Client: A phenylalanine right after the opening methionine of the CRISPR-associated endoribonuclease Cas2 sits in a greasy patch, part of the site my antibody Fv is modelled on.

The target is: MFYLVCFDIVDDSSRQKVAKALKGYGTRVQKSVFECPELTEKQFLKLKEKMEGLIDSGEDSVRYYRLCGQCLPQCELSGFGERPQKRNYKVL

The starting Fv is: VH: EVQLVQSGAEVKKPGASVKVSCKASGYNFLLGLMHWVRQAPGQGLEWIGYILPIFDTITYRRKFQGRVTMTADTSTSTVYMELSSLRSEDTAVYYCARRPQYGPETGWVYWGQGTLVTVSS VL: DVQVTQSPSSLSASVGDRVTITCRSSQSIIDVLGDDQLSWYLHKPGKAPQLLIYEASDRASGVPDRFSGSGSGTDFTLTISSLQPEDFATYYCQQSLNMPYTFGQGTKVEIK

Backbone model:
């Protein structure tokens, strides 16, 4: 399952822990956005539980957008950021 | 049903390049990593890297960086791996591989049939 | 890089024997979700590798129950409870927690 995981986390320590956990399952494509291309259902449920344990539900949020196969060909990309790499590093 | 069909065997001279194809069917081509693995004669399996076709997210094993290029053609659902500056130690069977799009397996269930690349003088 | 090392490098066995192959990782391969990212593959010459076990102990679909995986962290075992004629092959463990993904050197299981 392909998930786009977006987070808004106030505390720096909590934000770093969330990013570290997501790094195992996806690529950081923007400051607070990970593309997680190959989550199993078990992995997704465990990831949600881990995120809920790491955040303050009163101040923080994590959003999980499942991208379907019919929608993904319609995704577009404009501009590119601060990683001036060869094409094989354009989102890293 | 997922199928990975690779291009045929190749014979190359040292210093040349080779481009191996892996045509995919039975899954969403944009959603999922395609890994490349090789096995030299008398050796074990060696991971080369992967490509995620959406936004061209690519990772190469460091020893291949600078010599390997992975590309995807969405119109044909085909992934390519090109290896340049070939040496005799690049003689191997090259495989594309991936995990299931659906189901619990985190390992690579689907493999191409393999492509023998021979580098000789 | 995470090294995975198999033992033995080869063995000879008869049909019906219990076979045990070990894999040792140079560091823990338990992920942040608590799962071991360790897989076992069967490989025969001229054929593609076949996934047997994922996440240390889970059988892939269609894999006979004579294949079992055990262990966690750094030490893992593949067991074949009763060796069949089709099981004579080379077996590889693979860690997929940390890039580069790495395979063991292989264990060749030969008929005695």
């Amino acid at each position: 399952m392909f998930y786009l995981v977006c987070f808004d986390i106030v505390d720096d320590s909590s934000r770093q822990k969330v990013a570290k956990a997501l790094k195992g399952y996806g690529t950081r494509v923007q400051k607070s956005v990970f593309e997680c291309p190959e989550l199993t259902e078990k992995q997704f449920l465990k990831l949600k539980e881990k995120m809920e344990g790491l955040i303050d539900s009163g101040e923080d949020s994590v959003r999980y957008y499942r991208l379907c196969g019919q929608c993904l060909p319609q995704c577009e990309l404009s501009g590119f950021g601060e990683r001036p790499q060869k094409r094989n590093y354009k989102v890293l | 049903e997922v199928q990975l069909v690779q291009s045929g065997a190749e014979v190359k001279k040292p210093g040349a390049s080779v481009k191996v194809s892996c045509k995919a069917s039975g899954y969403n081509f944009l959603l999922g990593l395609m890994h490349w693995v090789r096995q030299a004669p008398g050796q074990g399996l060696e991971w080369i890297g992967y490509i995620l076709p959406i936004f061209d997210t690519i990772t190469y094993r460091r020893k291949f960086q600078g010599r390997v290029t992975m590309t995807a053609d969405t119109s044909t659902s085909t992934v390519y791996m090109e290896l340049s500056s070939l040496r005799s130690e690049d003689t191997a069977v090259y495989y594309c591989a991936r995990r299931p799009q659906y189901g619990p397996e985190t390992g690579w269930v689907y493999w191409g049939q393999g492509t023998l690349v021979t580098v000789s003088s | 890089d995470v090294q995975v090392t198999q033992s033995p490098s080869s063995l000879s066995a008869s049909v019906g024997d219990r076979v045990t192959i070990t894999c040792r990782s140079s560091q823990s391969i338990i992920d942040v979700l608590g799962d071991d990212q360790l897989s076992w593959y069967l490989h025969k010459p001229g054929k593609a590798p076949q996934l047997l076990i994922y996440e240390a102990s889970d059988r892939a679909s269609g894999v006979p129950d004579r294949f079992s995986g055990s262990g966690s962290g750094t030490d893992f075992t593949l067991t074949i409870s009763s060796l069949q004629p089709e099981d004579f092959a080379t077996y590889y463990c693979q860690q997929s927690l940390n890039m580069p993904y790495t395979f063991g050197q292989g264990t060749k299981v030969e008929i005695k």

Consultant: That is target Phe2, counting sequentially along each chain, as for VH and VL too. VH covers it, along with target Leu72, Pro37 and Glu38, while VL meets target Tyr25 and a helix bearing Lys42, Lys46 and Lys50. All structures and binding effects here are computed, and only experiments could confirm them.

Client: Would the first step, VH p.Tyr50Trp with VH p.Ile58Ala, hurt how the Fv sticks to Cas2?

Consultant: No, the prediction is no real effect. VH Tyr50 only grazes target Thr27, and tryptophan finds no lasting partner. Shortening VH Ile58 trades packing on target Asn88 for a brush with Tyr89, and VH Leu31 leaves target Phe2. The starting design remains the parent, on which mutations are made and against which they are judged.

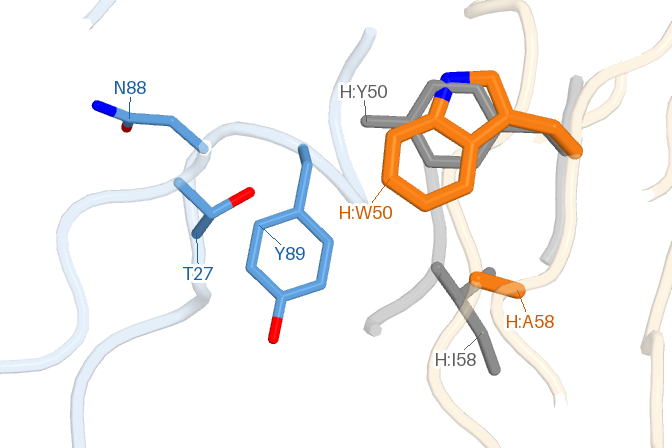
VH p.Ile58Ala and p.Tyr50Trp, with old side chains gray, new ones orange, and target Thr27, Asn88 and Tyr89 blue. In every panel, a dashed line is a polar contact in that particular model; the discussion ignores those that don't recur across predictions.

Client: Which way does VH p.Ile54Leu with VH p.Pro104Glu shift affinity?

Consultant: Upward; predicted affinity rises, and this becomes the parent. VH Leu54 lies against target Phe2 and Leu72, as isoleucine does. VH Pro104 hardly reaches target Thr40, whereas glutamate hydrogen-bonds to it and to the backbone of Glu41 and Lys42, and rests against Lys42. A carboxylate suits the exposed amides at the start of a helix, which may outweigh the nearby negative charge of Glu41. Elsewhere, VH Phe55 moves from target Glu35 to Cys75 and Glu76, and VL Leu33 loses target Lys50. Neither mutation can be credited alone.

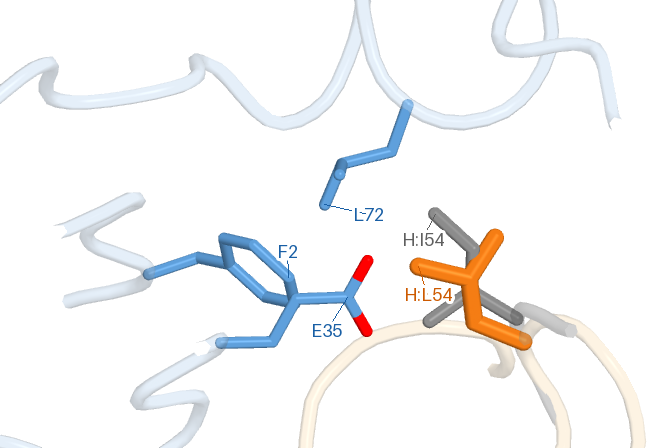
VH p.Ile54Leu with target Phe2, Glu35 and Leu72.

Client: Is VH p.Asp56Gly an improvement?

Consultant: No; modelled binding is neither better nor worse. The aspartate has no stable target contact in this parent, and glycine merely skims target Tyr89, so there seems little to lose or gain. The parent stays.

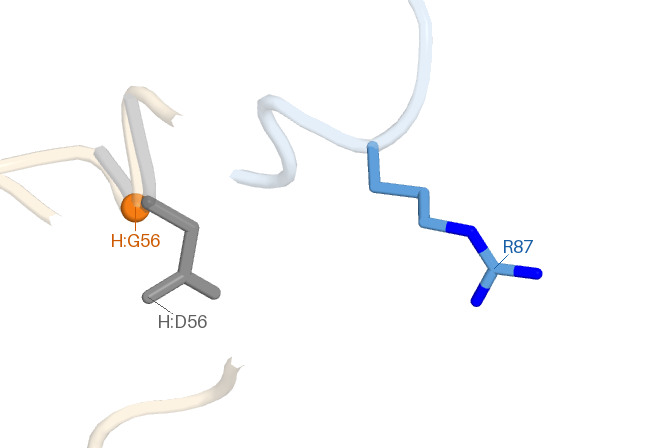
VH p.Asp56Gly with target Arg87.

Client: Briefly: VH p.Ile58Tyr plus VL p.Asp35Gln, and binding?

Consultant: No real predicted effect, so neither is kept. VH Ile58 only brushes target Asn88, Tyr89 and Lys90, and tyrosine settles on nothing. VL Gln35 reduces a salt bridge with target Lys46 to a faint touch. Meanwhile, the VH Pro53 backbone gains a hydrogen bond to target Arg83, and VL Val32 loses target Tyr25. These changes may be minor or may cancel.

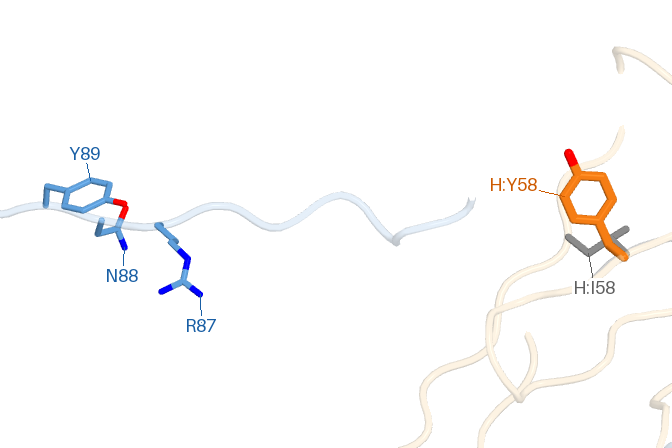
VH p.Ile58Tyr with target Arg87, Asn88 and Tyr89.

Client: Would VL p.Asp35Tyr hurt binding?

Consultant: No, little change is expected. The salt bridge to target Lys46 gives way to tyrosine packing against Lys42 and Lys46. Lysines have long hydrocarbon stems that a ring can lie along, and together with the glutamine result, this suggests the charge here is dispensable. The parent keeps aspartate.

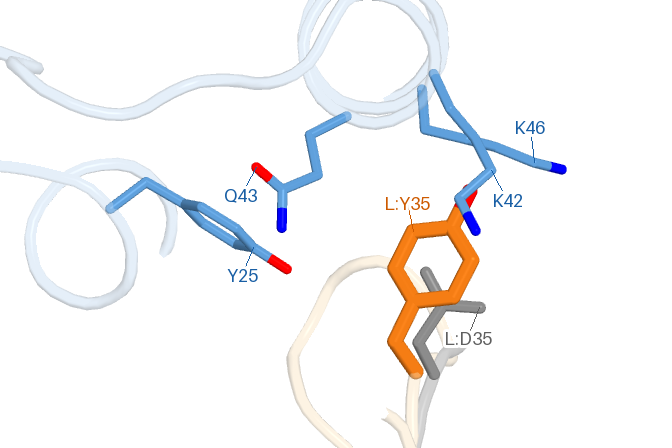
VL p.Asp35Tyr with target Tyr25, Lys42, Gln43 and Lys46.

Client: Predict the direction for VH p.Arg98Asn with VH p.Thr106Ser.

Consultant: Steeply downward in computed affinity, so both are dropped. In the parent, VH Arg98 just grazes target Glu38, and VH Thr106 grazes Thr40 and Gln43. The variant cannot be placed reliably on Cas2, and such light contacts don't explain that. One or both residues may support the shape of CDR-H3.

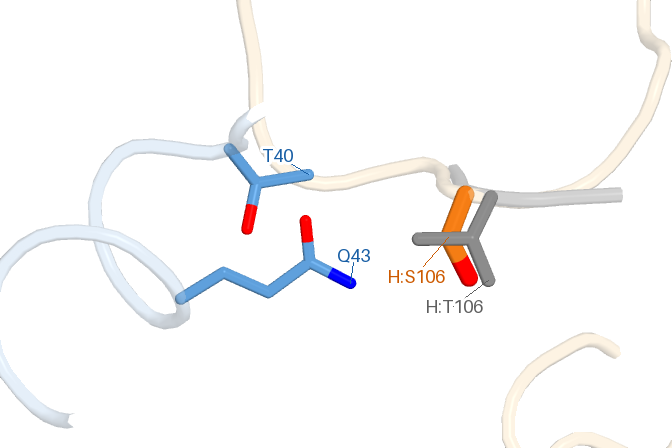
VH p.Thr106Ser with target Thr40 and Gln43.

Client: Does VH p.Glu104Phe with VL p.Glu55Phe represent an improvement?

Consultant: No, a large predicted regression, and the parent stands. VH Glu104 hydrogen-bonds to the target's Thr40 to Lys42 stretch, and VL Glu55 forms a salt bridge with Lys42. Phenylalanine can do neither, which plausibly explains why no trustworthy bound arrangement emerges. Each mutation's share of the damage is unknown.

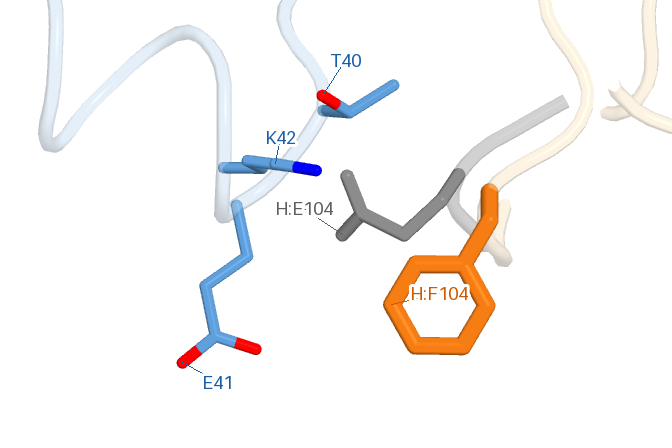
VH p.Glu104Phe with target Thr40, Glu41 and Lys42.

Client: In short, what does VL p.Pro100Ile do to binding?

Consultant: Improves it greatly in the prediction, giving a new parent. Neither residue at this CDR-L3 position holds a target contact, so the effect looks indirect. Its neighbour VL Met99 now meets target Gly24, VL Leu33 regains target Lys50, and VH Glu104 adds packing against target Thr40, although VL Val32 leaves Tyr25. Removing proline's backbone constraint may let the loop settle more favorably.

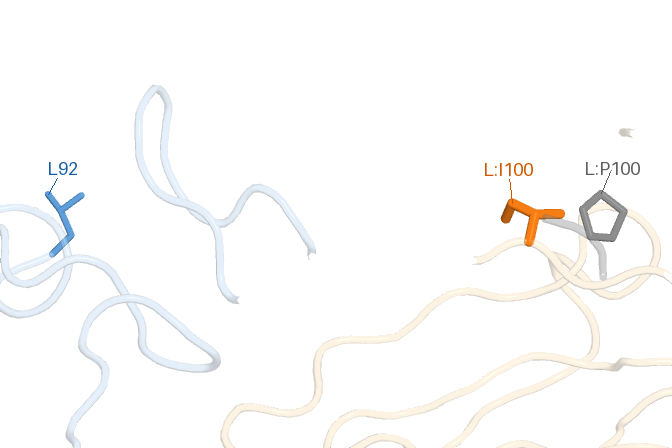
VL p.Pro100Ile with target Leu92.

Client: Would VH p.Phe55Tyr weaken the hold on Cas2?

Consultant: Yes, it's predicted to hurt. VH Phe55 lies across target Cys75, Glu76 and Leu77, while tyrosine loses Glu76. The added hydroxyl perhaps displaces the ring or is costly to shield from water. Phenylalanine stays.

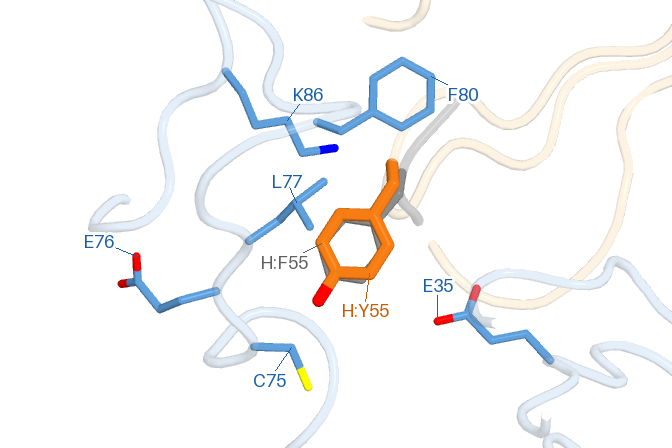
VH p.Phe55Tyr with target residues including Glu35, Cys75, Glu76 and Leu77.

Client: Where does VH p.Leu31Met send affinity?

Consultant: Upward, by the computed estimate, and methionine joins the parent. In CDR-H1, leucine touches target Phe2 and Leu72, whereas methionine retains only Leu72. The contacts therefore don't explain the gain, though a flexible, unbranched side chain might fit with less strain.

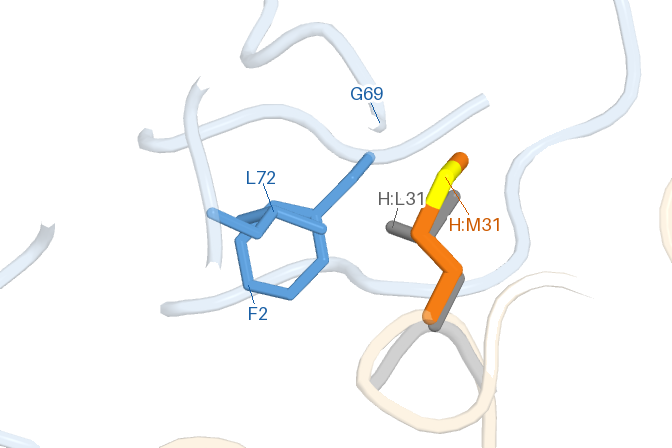
VH p.Leu31Met with target Phe2, Gly69 and Leu72.

Client: Is the VH p.Tyr102Glu variant a better binder?

Consultant: No; it is predicted to be neither better nor worse, and is not kept. Although this position is in CDR-H3, neither side chain engages the target steadily, which probably explains why so different a chemistry is tolerated.

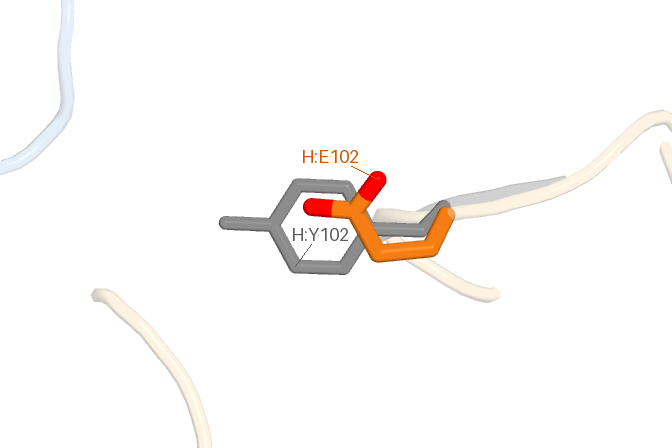
VH p.Tyr102Glu, with no target residue near enough to draw.

Client: Briefly: VL p.Asp31Asn and binding?

Consultant: No appreciable effect is expected. VL Asp31 hydrogen-bonds to target Tyr25 and leans on it. Asparagine keeps the bond without the packing, and VL Val32 picks up target Lys20. A neutral partner apparently serves that tyrosine about as well as a charged one. The parent is unchanged.

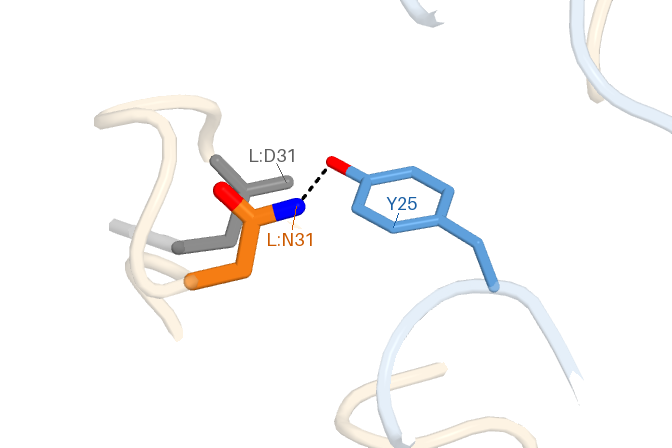
VL p.Asp31Asn with target Tyr25.

Client: Would VH p.Leu54Asn with VH p.Glu104His hurt?

Consultant: Yes, it's predicted to hurt badly, and both are discarded. Asparagine loses the leucine's hold on target Phe2 and Leu72. Histidine loses the glutamate's hydrogen bonds around target Thr40 and only skims Gly53, with the Fv now sitting differently. Giving up a hydrophobic contact and a polar anchor together is a likely cause, though their effects can't be separated.

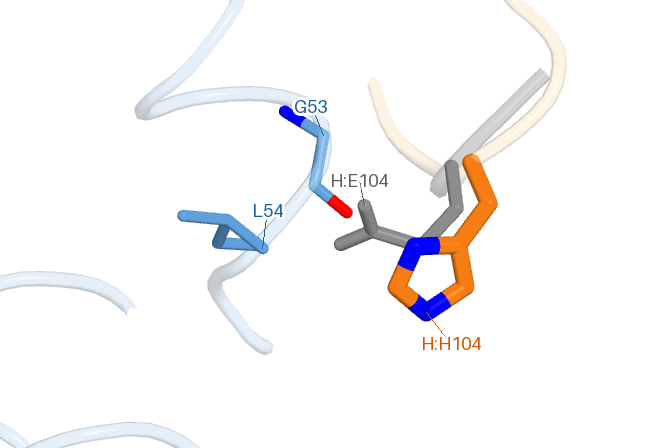
VH p.Glu104His with target Gly53 and Leu54, the old binder laid onto the new pose.

Client: Predict the shift for VH p.Leu54Ile with VH p.Thr106Pro.

Consultant: Downward; modelled affinity drops, so the parent stays. Isoleucine keeps target Leu72 but exchanges Phe2 for Cys75. VH Thr106 lightly touches target Thr40 and Gln43, and proline brushes only Gln43. Either the lost Phe2 contact or a stiffened CDR-H3 could be responsible, so this doesn't establish leucine over isoleucine.

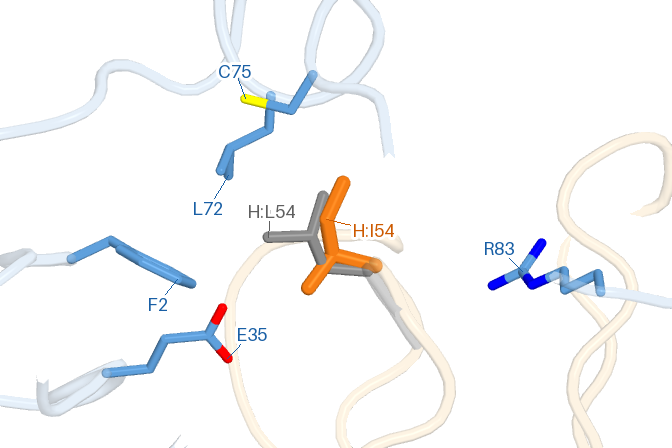
VH p.Leu54Ile with target Phe2, Glu35, Leu72, Cys75 and Arg83.

Client: Is VH p.Phe55Leu with VL p.Glu55Gln an improvement?

Consultant: No, a predicted regression, and neither is carried forward. The smaller VH Leu55 keeps target Leu77 but gives up Cys75 and Glu76, although VH Leu54 picks up Cys75. VL Gln55 loses the salt bridge to target Lys42 and scarcely reaches Gln43. Reduced coverage, lost charge pairing or both could account for it.

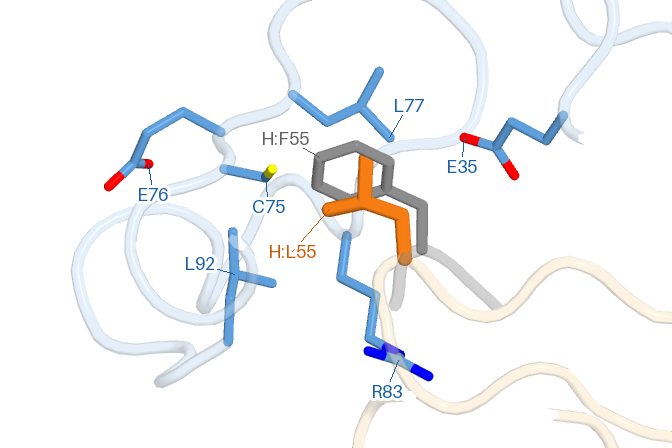
VH p.Phe55Leu with target residues including Cys75, Glu76 and Leu77.

Client: VH p.Asp56Glu and binding?

Consultant: Essentially no computed effect. In this parent, VH Asp56 forms a salt bridge with target Arg83. Glutamate preserves it and adds packing, but the VH Pro53 backbone loses its bond to Arg83 and VH Leu54 loses target Leu72. The longer acid seems to give up as much as it gains, and aspartate stays.

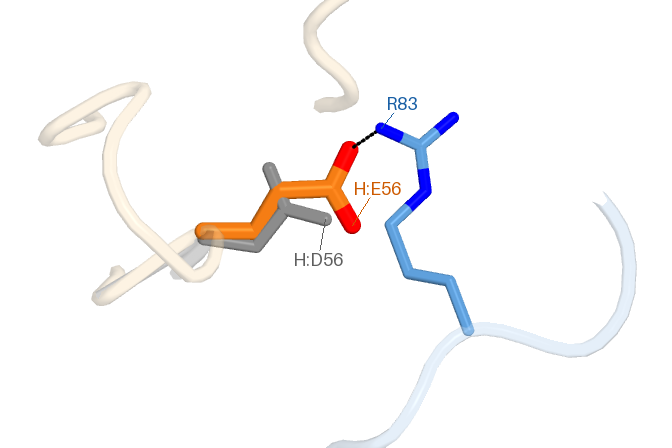
VH p.Asp56Glu with target Arg83.

Client: Would VH p.Arg99Val with VL p.Asp31Trp hurt how it sticks?

Consultant: Yes, weaker binding is predicted, so the parent is retained. Valine still rests on target Glu38 but lacks arginine's hydrogen bond to its backbone. Tryptophan spreads over target Ala21, Gly24 and Tyr25, bonding to the Ala21 backbone instead of Tyr25. VH Glu104 also loses its packing on target Thr40. The wider contact apparently fails to repay these losses, but neither mutation can be blamed alone.

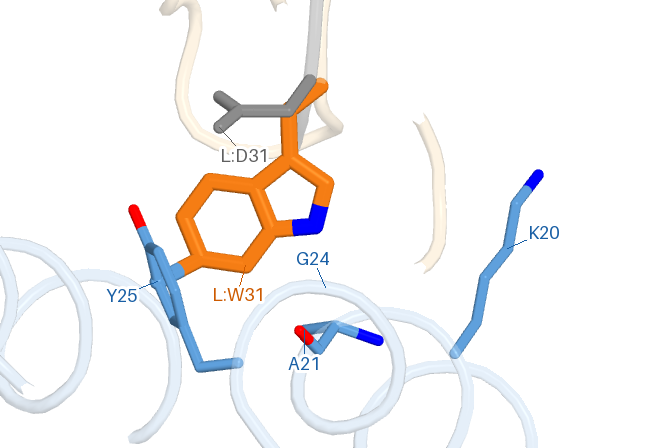
VL p.Asp31Trp with target Lys20, Ala21, Gly24 and Tyr25.

Client: Which design comes out best overall?

Consultant: The one carrying VH p.Leu31Met, VH p.Ile54Leu, VH p.Pro104Glu and VL p.Pro100Ile. It is predicted to bind far better than the start, with a confidently modelled interface.

Its sequence is: VH: EVQLVQSGAEVKKPGASVKVSCKASGYNFLMGLMHWVRQAPGQGLEWIGYILPLFDTITYRRKFQGRVTMTADTSTSTVYMELSSLRSEDTAVYYCARRPQYGEETGWVYWGQGTLVTVSS VL: DVQVTQSPSSLSASVGDRVTITCRSSQSIIDVLGDDQLSWYLHKPGKAPQLLIYEASDRASGVPDRFSGSGSGTDFTLTISSLQPEDFATYYCQQSLNMIYTFGQGTKVEIK

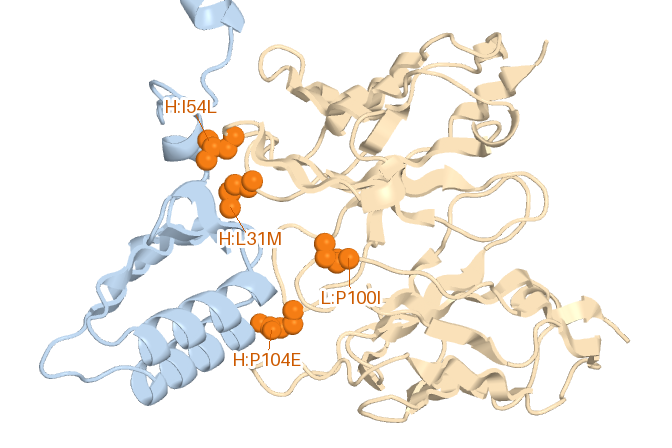
The whole final complex, with Cas2 pale blue, the Fv pale orange and side chains that differ from the start as orange spheres.

Client: So what does this target want from a binder?

Consultant: The predictions favor hydrophobic cover for target Phe2 and Leu72, supplied by VH Leu54 with VH Met31 alongside, and a plain aromatic ring at VH 55 across target Cys75 to Leu77. They favor designs with acids near the start of the helix after target Thr40: VH Glu104 for hydrogen bonds and VL Glu55 for Lys42. VH Arg99 bonds to the target Glu38 backbone. The evidence for VH 54, 99 and 104 and for VL 55 comes only from paired mutations.

Around target Tyr25, the favored design has VL Leu33 and Met99 packing and a small hydrogen-bonding residue at VL 31. Isoleucine in place of proline at VL 100 gives the largest predicted gain without a steady contact of its own. VH 56, 58 and 102 and VL 35 tolerate the replacements tried.

The predictions argue against adding a hydroxyl to VH Phe55, against combinations that strip out the polar anchors or put a polar residue on the greasy patch, and against treating VH Arg98 and Thr106 as free to change just because they hardly touch Cas2.